Client: A phenylalanine on a target loop stands out at this site on the molybdopterin synthase sulfur carrier subunit. How does the minibinder meet it?

The target sequence is: MTTIRVVLPAPLRTMVGLEREVDVTVQGEVTQRAVLDVLEREYPALLGTIRGRADGRRRAFIRFFACEEDLSHEDPDAPLPEAVVAGREPYIVLGAMAGG

The starting binder, 94 residues long, is: NLSEEEIEKRKEEFVERLMELRERLGLPSPEKEEEIKELIETIVEKEETEKLFEQMEEFFEEVASEDNPEYQIQFLEDFEEFLEILKARREKRQ

Here is the predicted structure of the unmutated complex.
């Protein structure tokens, strides 16, 4: 099991009552998809805010960053960088959420 | 492969674009201009961070071009927080 530090945009943190970072525990291979799947399962109010409910695709105006790199166009099933897996760097969700 | 002069000019233009967006939204903040200049200077100081800067510019342009003030206001708040996170990461000595 691997604990991933996730940073959410302020509106999403407010929706679920979280501080700047939230810890997400992933079993198995640590990928963007795995992190987001656990995040949405643990915090169902986030469903549809980051990824579309029907297609599971990243919504417009949402970007994912880690280790000073935009991962938004990477394969969602590729392993996350070692520094993220080790807990040294956060996985950052950045986006414009108002009005969707 | 931009020269140092070109990168510095693009940083200045980016800050100007951010401030123009703030003014258009009715949220001018001269103190934010200086804060954002310092954040970008700290974050974008080497060749290897040029790609990050381009990615930040692309994201800003995507949101700024979407004639939607609610998106743009929320973006400004979240983007400025994001810059602070990047600065803190860069200031770590280890």
């Amino acid at each position: 099991m691997t604990t991933i530090r996730v940073v959410l945009p302020a509106p999403l943190r407010t929706m679920v009552g979280l501080e700047r970072e939230v810890d997400v525990t992933v079993q198995g291979e640590v990928t963007q998809r795995a992190v987001l799947d656990v995040l949405e399962r643990e915090y169902p109010a986030l469903l549809g805010t980051i990824r579309g409910r029907a297609d599971g695709r990243r919504r417009a105006f949402i970007r994912f960053f880690a280790c000073e790199e935009d991962l938004s166009h990477e394969d969602p099933d590729a392993p996350l960088p070692e520094a993220v897996v080790a807990g040294r760097e956060p996985y950052i969700v950045l986006g414009a959420m108002a009005g969707g | 492969n931009l020269s140092e002069e070109e990168i510095e000019k693009r940083k200045e233009e980016f800050v100007e674009r951010l401030m123009e967006l703030r003014e258009r939204l009715g949220l001018p903040s001269p103190e934010k201009e200086e804060e954002i200049k310092e954040l970008i200077e700290t974050i974008v100081e080497k060749e290897e961070t040029e790609k990050l800067f381009e990615q930040m510019e692309e994201f800003f342009e995507e949101v700024a071009s979407e004639d939607n003030p609610e998106y743009q206001i929320q973006f400004l708040e979240d983007f400025e927080e994001f810059l602070e996170i990047l600065k803190a990461r860069r200031e770590k000595r280890q």

Consultant: That is target Phe61, and binder Phe59, Glu62, Val63, Glu66 and Tyr71 gather around it. The binder's third and fourth helices also cover target Phe65, Ile92 and Leu94, with salt bridges around the edges. All structures and outcomes here are computed predictions, untested by experiment.

Client: In the first trial, does F59M bind more tightly than the starting design?

Consultant: No, less tightly, by prediction. Phe59, on helix 3, rests against target Phe61, Arg63 and Leu94. The variant has no reliable pose, but flexible methionine probably fills that space less well than a flat ring.

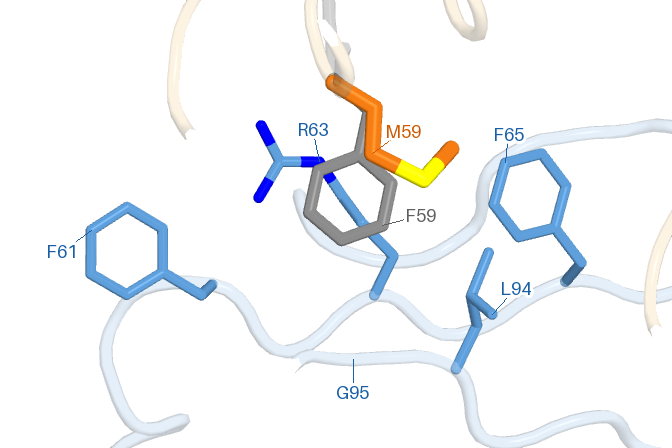
F59M, with the old side chain in gray, the new in orange, and target residues including Phe61, Arg63 and Leu94 in blue. Throughout, dashed lines are the polar contacts of just the one model drawn; the text goes by what most predictions agree on, which may be fewer bonds.

Client: Would Q55L make a stronger or a weaker candidate?

Consultant: Much weaker, the prediction suggests. Gln55, on helix 3, hydrogen-bonds to the backbone of target Asp70. Leucine's side chain cannot do that and may be too oily for this acidic edge, though its placement is uncertain.

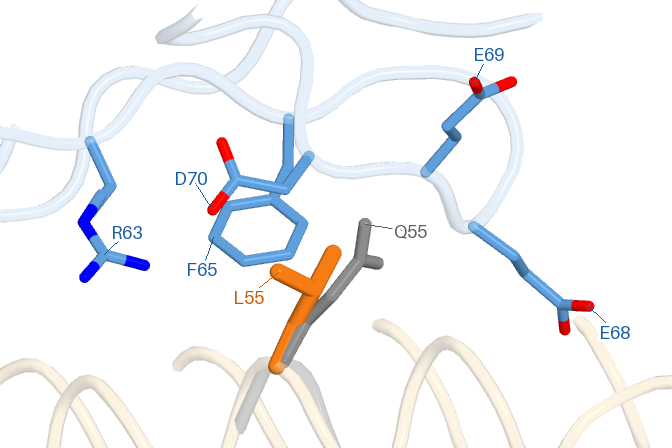
Q55L laid onto the earlier pose, near target Glu68, Glu69 and Asp70.

Client: True or false: F59M/F79H/E81T would favor binding.

Consultant: False; it is predicted to disfavor binding strongly, with no dependable pose. Besides the Phe59 ring, it removes two helix 4 residues: Phe79, which grazes target Leu94, and Glu81, which forms salt bridges with target Arg13 and Arg20. Their shares of the loss cannot be separated.

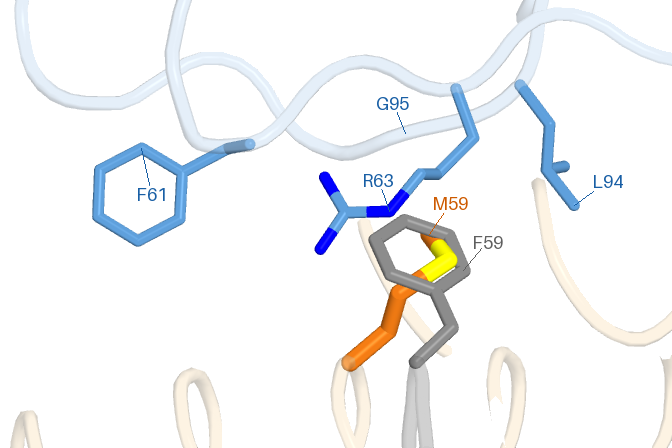
F59M beside target Phe61, Arg63 and Leu94.

Client: Does Y71Q bind more tightly than the parent sequence, our best so far?

Consultant: No, far less tightly, as modelled. Tyr71, on helix 4, lies against target Phe61, Ala96 and Ala98. No clear pose emerges, but polar glutamine is plausibly a poor partner for these nonpolar groups.

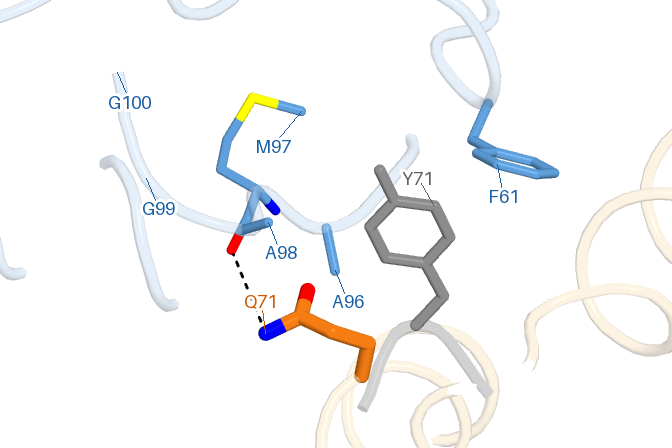
Y71Q near target Phe61, Ala96 and Ala98.

Client: Would F79E be stronger or weaker?

Consultant: Much weaker, by prediction, and without a settled pose. Binder Phe79 only brushes target Leu94, so its contacts hardly explain this. It may support the binder's own fold, where a buried charge would be costly.

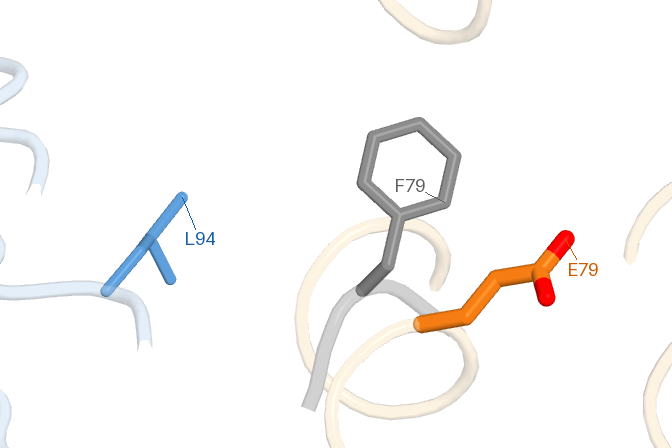
F79E beside target Leu94.

Client: True or false: E66F/F82H/I85E would help binding.

Consultant: False; the computed result is far worse, with no trustworthy pose. In the parent sequence, loop residue Glu66 touches target Phe61. On helix 4, Phe82 covers target Phe65, Ile92 and Leu94, while Ile85 skims target Val7, Arg20 and Ile92. Polar replacements beside that hydrophobic patch are likely culprits, though neither is isolated.

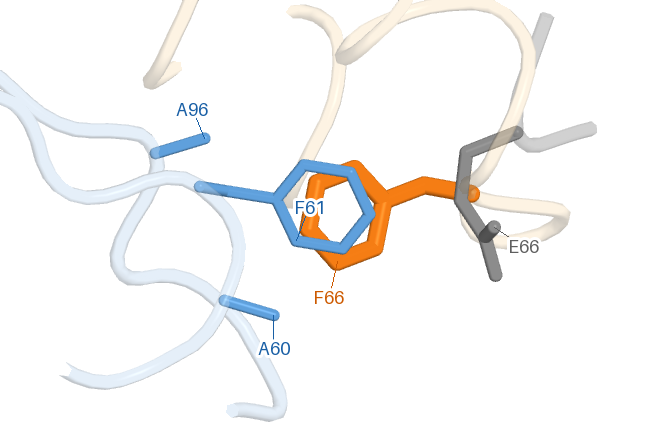
E66F laid onto the earlier pose, near target Ala60, Phe61 and Ala96.

Client: Does Y71L bind more tightly?

Consultant: Yes, it is predicted to, and it becomes the parent sequence. Leu71 keeps tyrosine's contacts with target Phe61 and Ala96 and gives up Ala98. Set beside the glutamine result, this suggests that the position needs a hydrophobic side chain but can do without a ring or hydroxyl.

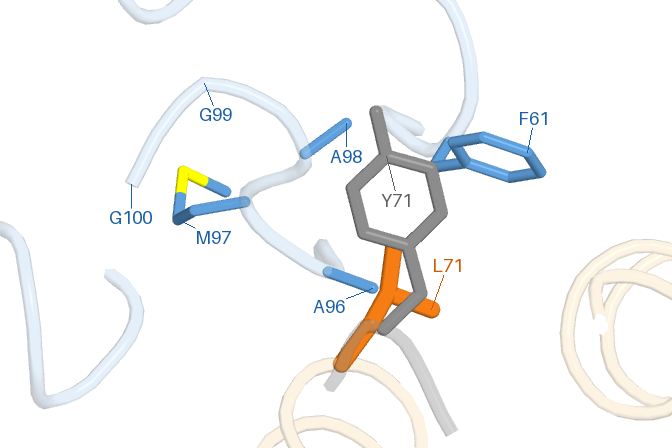
Y71L near target Phe61, Ala96 and Ala98.

Client: Would V63I/R89I/R93Q be a stronger or a weaker candidate?

Consultant: Far weaker, the model suggests. In the parent sequence, Val63 touches target Ala96, while Arg89 and Arg93 pair with target Glu89 and Glu68, respectively. Losing both charges or crowding position 63 could be responsible; without a reliable pose, the cause stays open.

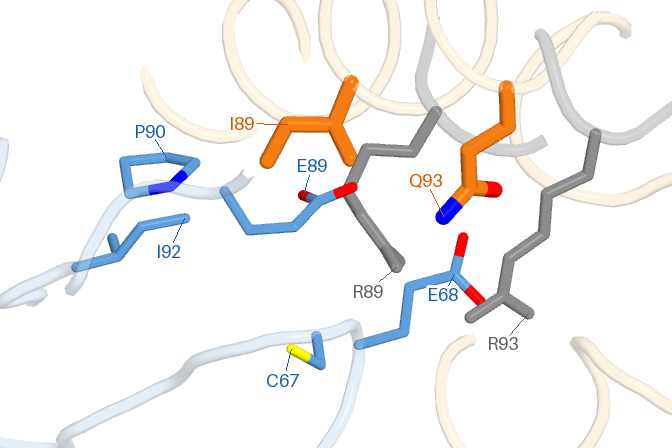
R89I/R93Q near target Glu68, Glu89 and Pro90.

Client: True or false: Q74Y would favor binding.

Consultant: False; predicted binding falls sharply. Gln74, on helix 4, sits against target Pro11. The variant cannot be placed with confidence, but a bulky, rigid ring may not fit there.

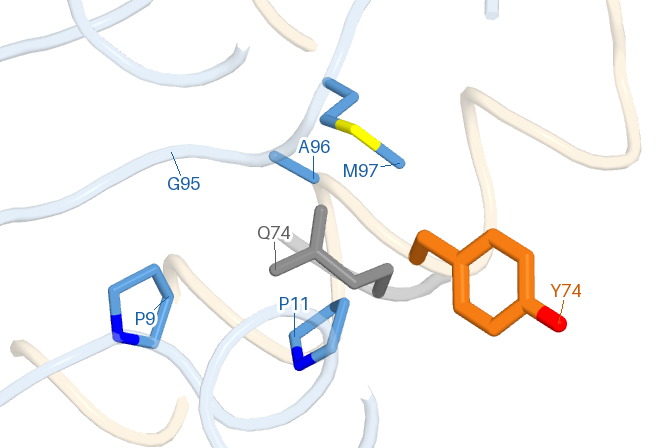
Q74Y near target Pro11, Ala96 and Met97.

Client: Does F59W hold the target more tightly?

Consultant: No, less tightly, as computed. Trp59 keeps target Arg63 and Leu94 but trades Phe61 for Phe65. Binder Asp78 gains a backbone hydrogen bond to target Gly95, yet binder Leu52, Asp78 and Phe82 lose target Phe65, Pro9 and Ile92, respectively. The larger ring seems to disturb packing across the interface.

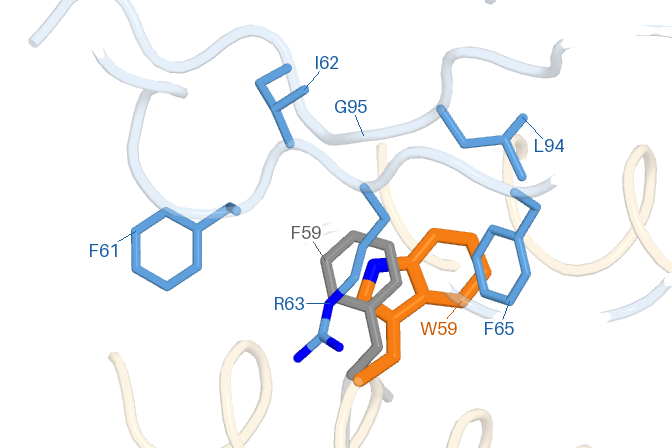
F59W among target Phe61, Arg63, Phe65 and Leu94.

Client: Would F59L/E66R/F75I be stronger or weaker?

Consultant: Much weaker in the prediction, with no convincing pose. Binder Phe59 and Glu66 both lean on target Phe61, and Phe75 lightly meets target Ala96. Losing the Phe59 ring fits the earlier trials, but any of these mutations may contribute.

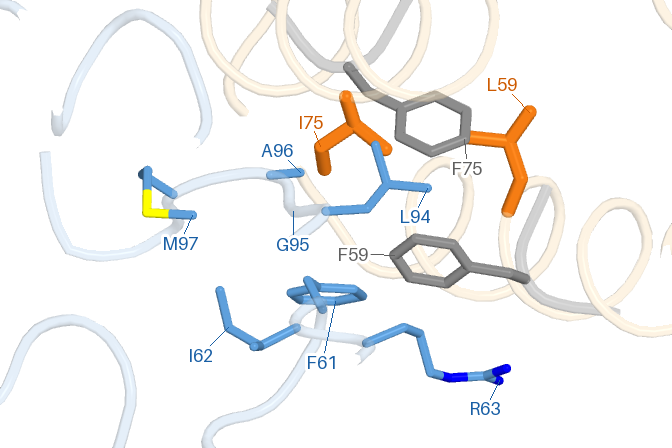
F59L/F75I laid onto the earlier pose, near target Phe61, Leu94 and Ala96.

Client: True or false: R89E would favor binding.

Consultant: True, by a large predicted margin, and it is carried forward. Binder Arg89, late in helix 4, pairs with target Glu89. The new glutamate pairs with target Arg5 instead and rests on Pro90, while binder Glu81 and Ile85 pick up target Arg20. These gains apparently outweigh having target Glu21 and Glu89 near the new acid, and binder Lys92 near target Arg5.

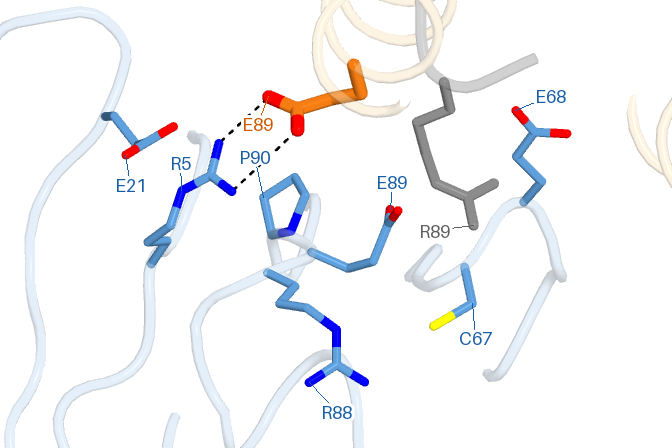
R89E among target Arg5, Glu21, Glu89 and Pro90.

Client: Does T49S/F59Y/E89R bind more tightly than this parent sequence?

Consultant: No, less tightly, by prediction. Ser49 loses threonine's faint contact with target Glu68. Tyr59 hydrogen-bonds to the backbone of target Phe61 but stops packing against that residue. Arg89 returns to target Glu89, abandoning Arg5. That reversal undoes the previous gain and probably contributes.

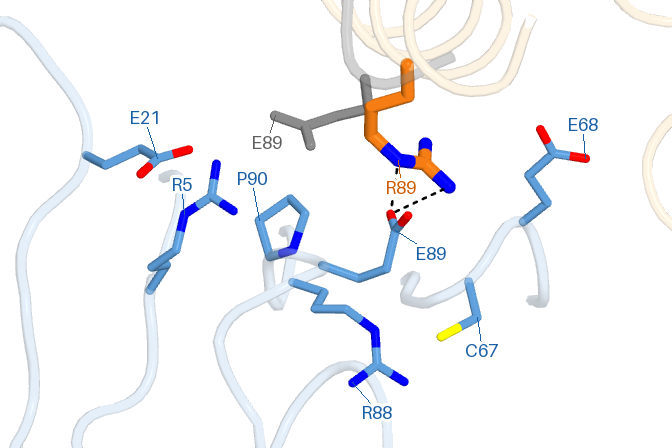
E89R among target Arg5, Glu21, Glu89 and Pro90.

Client: Would E13R/Q55R/D78N be stronger or weaker?

Consultant: Stronger, it seems from the model, and all three mutations enter the parent sequence. Asn78, on helix 4, stays against target Pro9 and hydrogen-bonds to the Gly95 backbone, where aspartate only packs. An amide can donate hydrogen bonds and is easier to bury than a carboxylate. Arg55 still touches target Asp70, without glutamine's hydrogen bond, and binder Arg13, on helix 1, makes no lasting contact. Binder Phe59, Val63 and Gln74 also gain packing. Asn78 is an attractive explanation, but the trial does not isolate it.

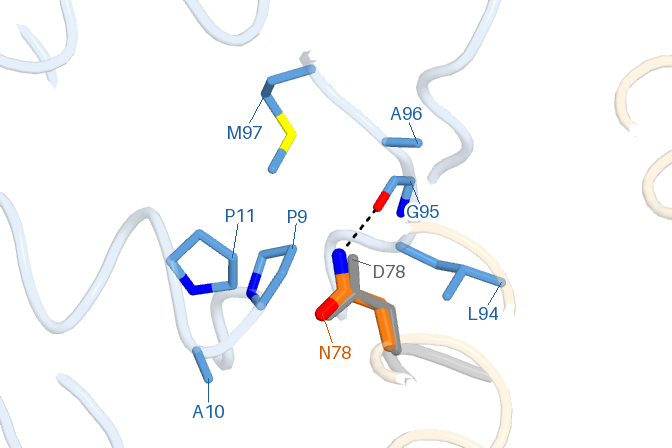
D78N near target Pro9, Pro11 and Gly95.

Client: True or false: R90F would improve binding.

Consultant: False; it is expected to weaken it. Arg90, on helix 4, forms a salt bridge with target Glu68. Phe90 lies against target Cys67 and Glu68, and more packing appears elsewhere, but this apparently cannot replace the charge pair.

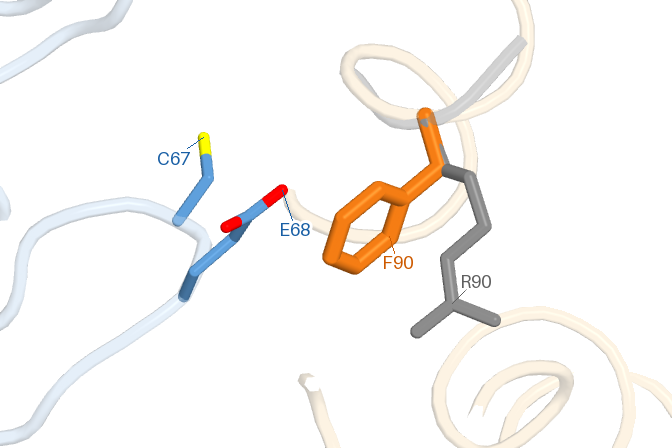
R90F beside target Cys67 and Glu68.

Client: Does L52F/F59M/K92A bind more tightly?

Consultant: No, far less tightly, as modelled. Phe52, on helix 3, keeps leucine's contacts with target Phe65 and Glu68 and adds Glu69. Ala92 removes a like charge near target Arg5. Met59 loses target Phe61 and Gly95 and is the leading suspect, since F59M also hurts alone.

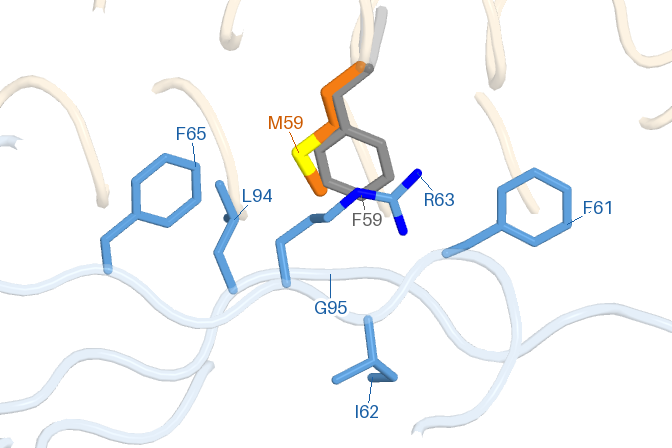
F59M among target Phe61, Arg63, Leu94 and Gly95.

Client: Would I85V be a stronger or a weaker candidate?

Consultant: Neither; it is predicted to be about equivalent, so the parent sequence stays. Ile85 only skims target Val7 and Ile92. Valine settles against Ile92, and binder Glu81 gains a hydrogen bond to the backbone of target Ala10. Either branched hydrophobic residue seems to serve.

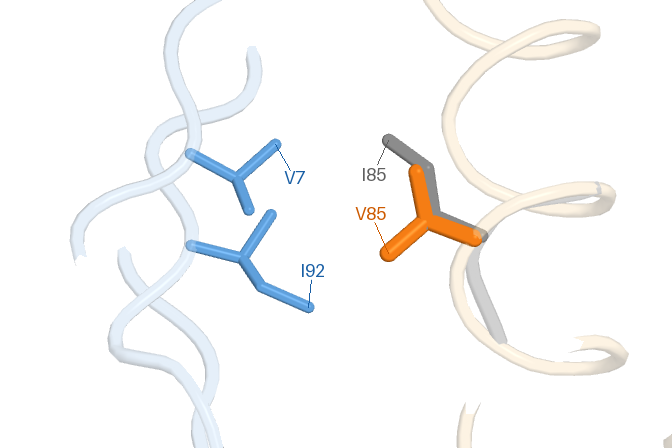
I85V beside target Val7 and Ile92.

Client: True or false: T49S/L52F/F79L would favor binding.

Consultant: False; the prediction is for weaker binding. Ser49 loses a slight touch on target Glu68, Phe52 again adds target Glu69, and Leu79 grazes target Leu94 as phenylalanine does. These contacts do not explain the decline.

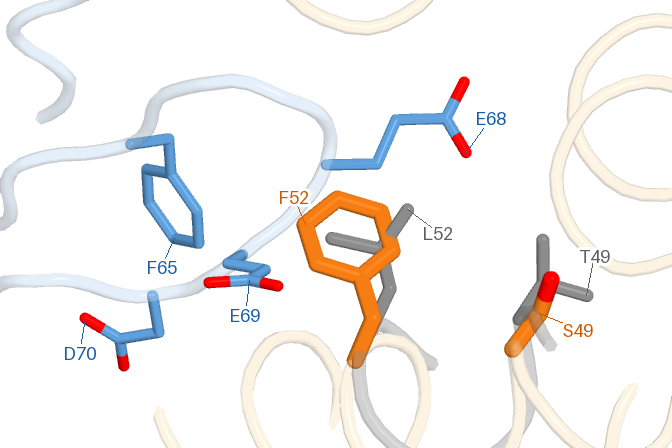
T49S/L52F near target Phe65, Glu68 and Glu69.

Client: Does F82N bind more tightly?

Consultant: No, far less tightly, by prediction. Phe82 spans target Phe65, Ile92 and Leu94, whereas Asn82 reaches only Leu94. Although binder Ile85 gains packing with target Val7, a small polar amide probably leaves these hydrophobic strand residues poorly covered.

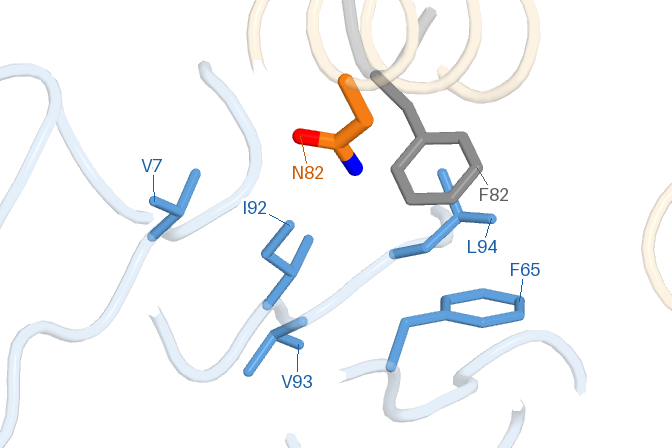
F82N among target Phe65, Ile92 and Leu94.

Client: Which design comes out best overall?

Consultant: The one carrying E13R/Q55R/Y71L/D78N/R89E. It is predicted to bind far better than the start, and its interface is modelled with confidence.

Its sequence is: NLSEEEIEKRKERFVERLMELRERLGLPSPEKEEEIKELIETIVEKEETEKLFERMEEFFEEVASEDNPELQIQFLENFEEFLEILKAEREKRQ

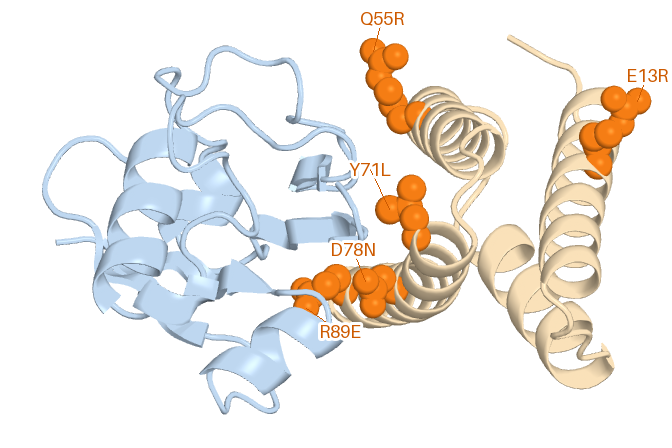
The final complex, with the target in pale blue, the binder in pale orange, and side chains that differ from the start as orange spheres.

Client: So what does this target want from a binder?

Consultant: The predictions favor a closely fitted hydrophobic center. Binder Phe59 spans target Phe61, Arg63 and Leu94, and both methionine and tryptophan do worse there. Binder Phe82 covers target Phe65, Ile92 and Leu94. At binder position 71, against target Phe61 and Ala96, leucine is preferred to tyrosine, and glutamine does far worse.

Around that center, they favor polar side chains that reach the target's backbone: Gln74 to Met97 and Ala98, and Asn78 to Gly95. Binder position 55 accepts glutamine or arginine beside target Asp70. Asn78 and Arg55, however, are supported only as part of a combined change.

At the rim, they favor well-matched charges: binder Glu89 with target Arg5, and binder Arg90 with target Glu68. The best design also pairs its Glu81 with target Arg13. Position 89 shows that a residue already in a salt bridge may do better with the opposite charge and a different partner.

They argue against polar replacements at binder positions 71 and 82, leucine at 55, aromatic rings at 74 or 90, and an acid at 79, even though that position scarcely meets the target. Extra packing is no guarantee of a predicted gain, especially when it costs a salt bridge or the hold on target Phe61.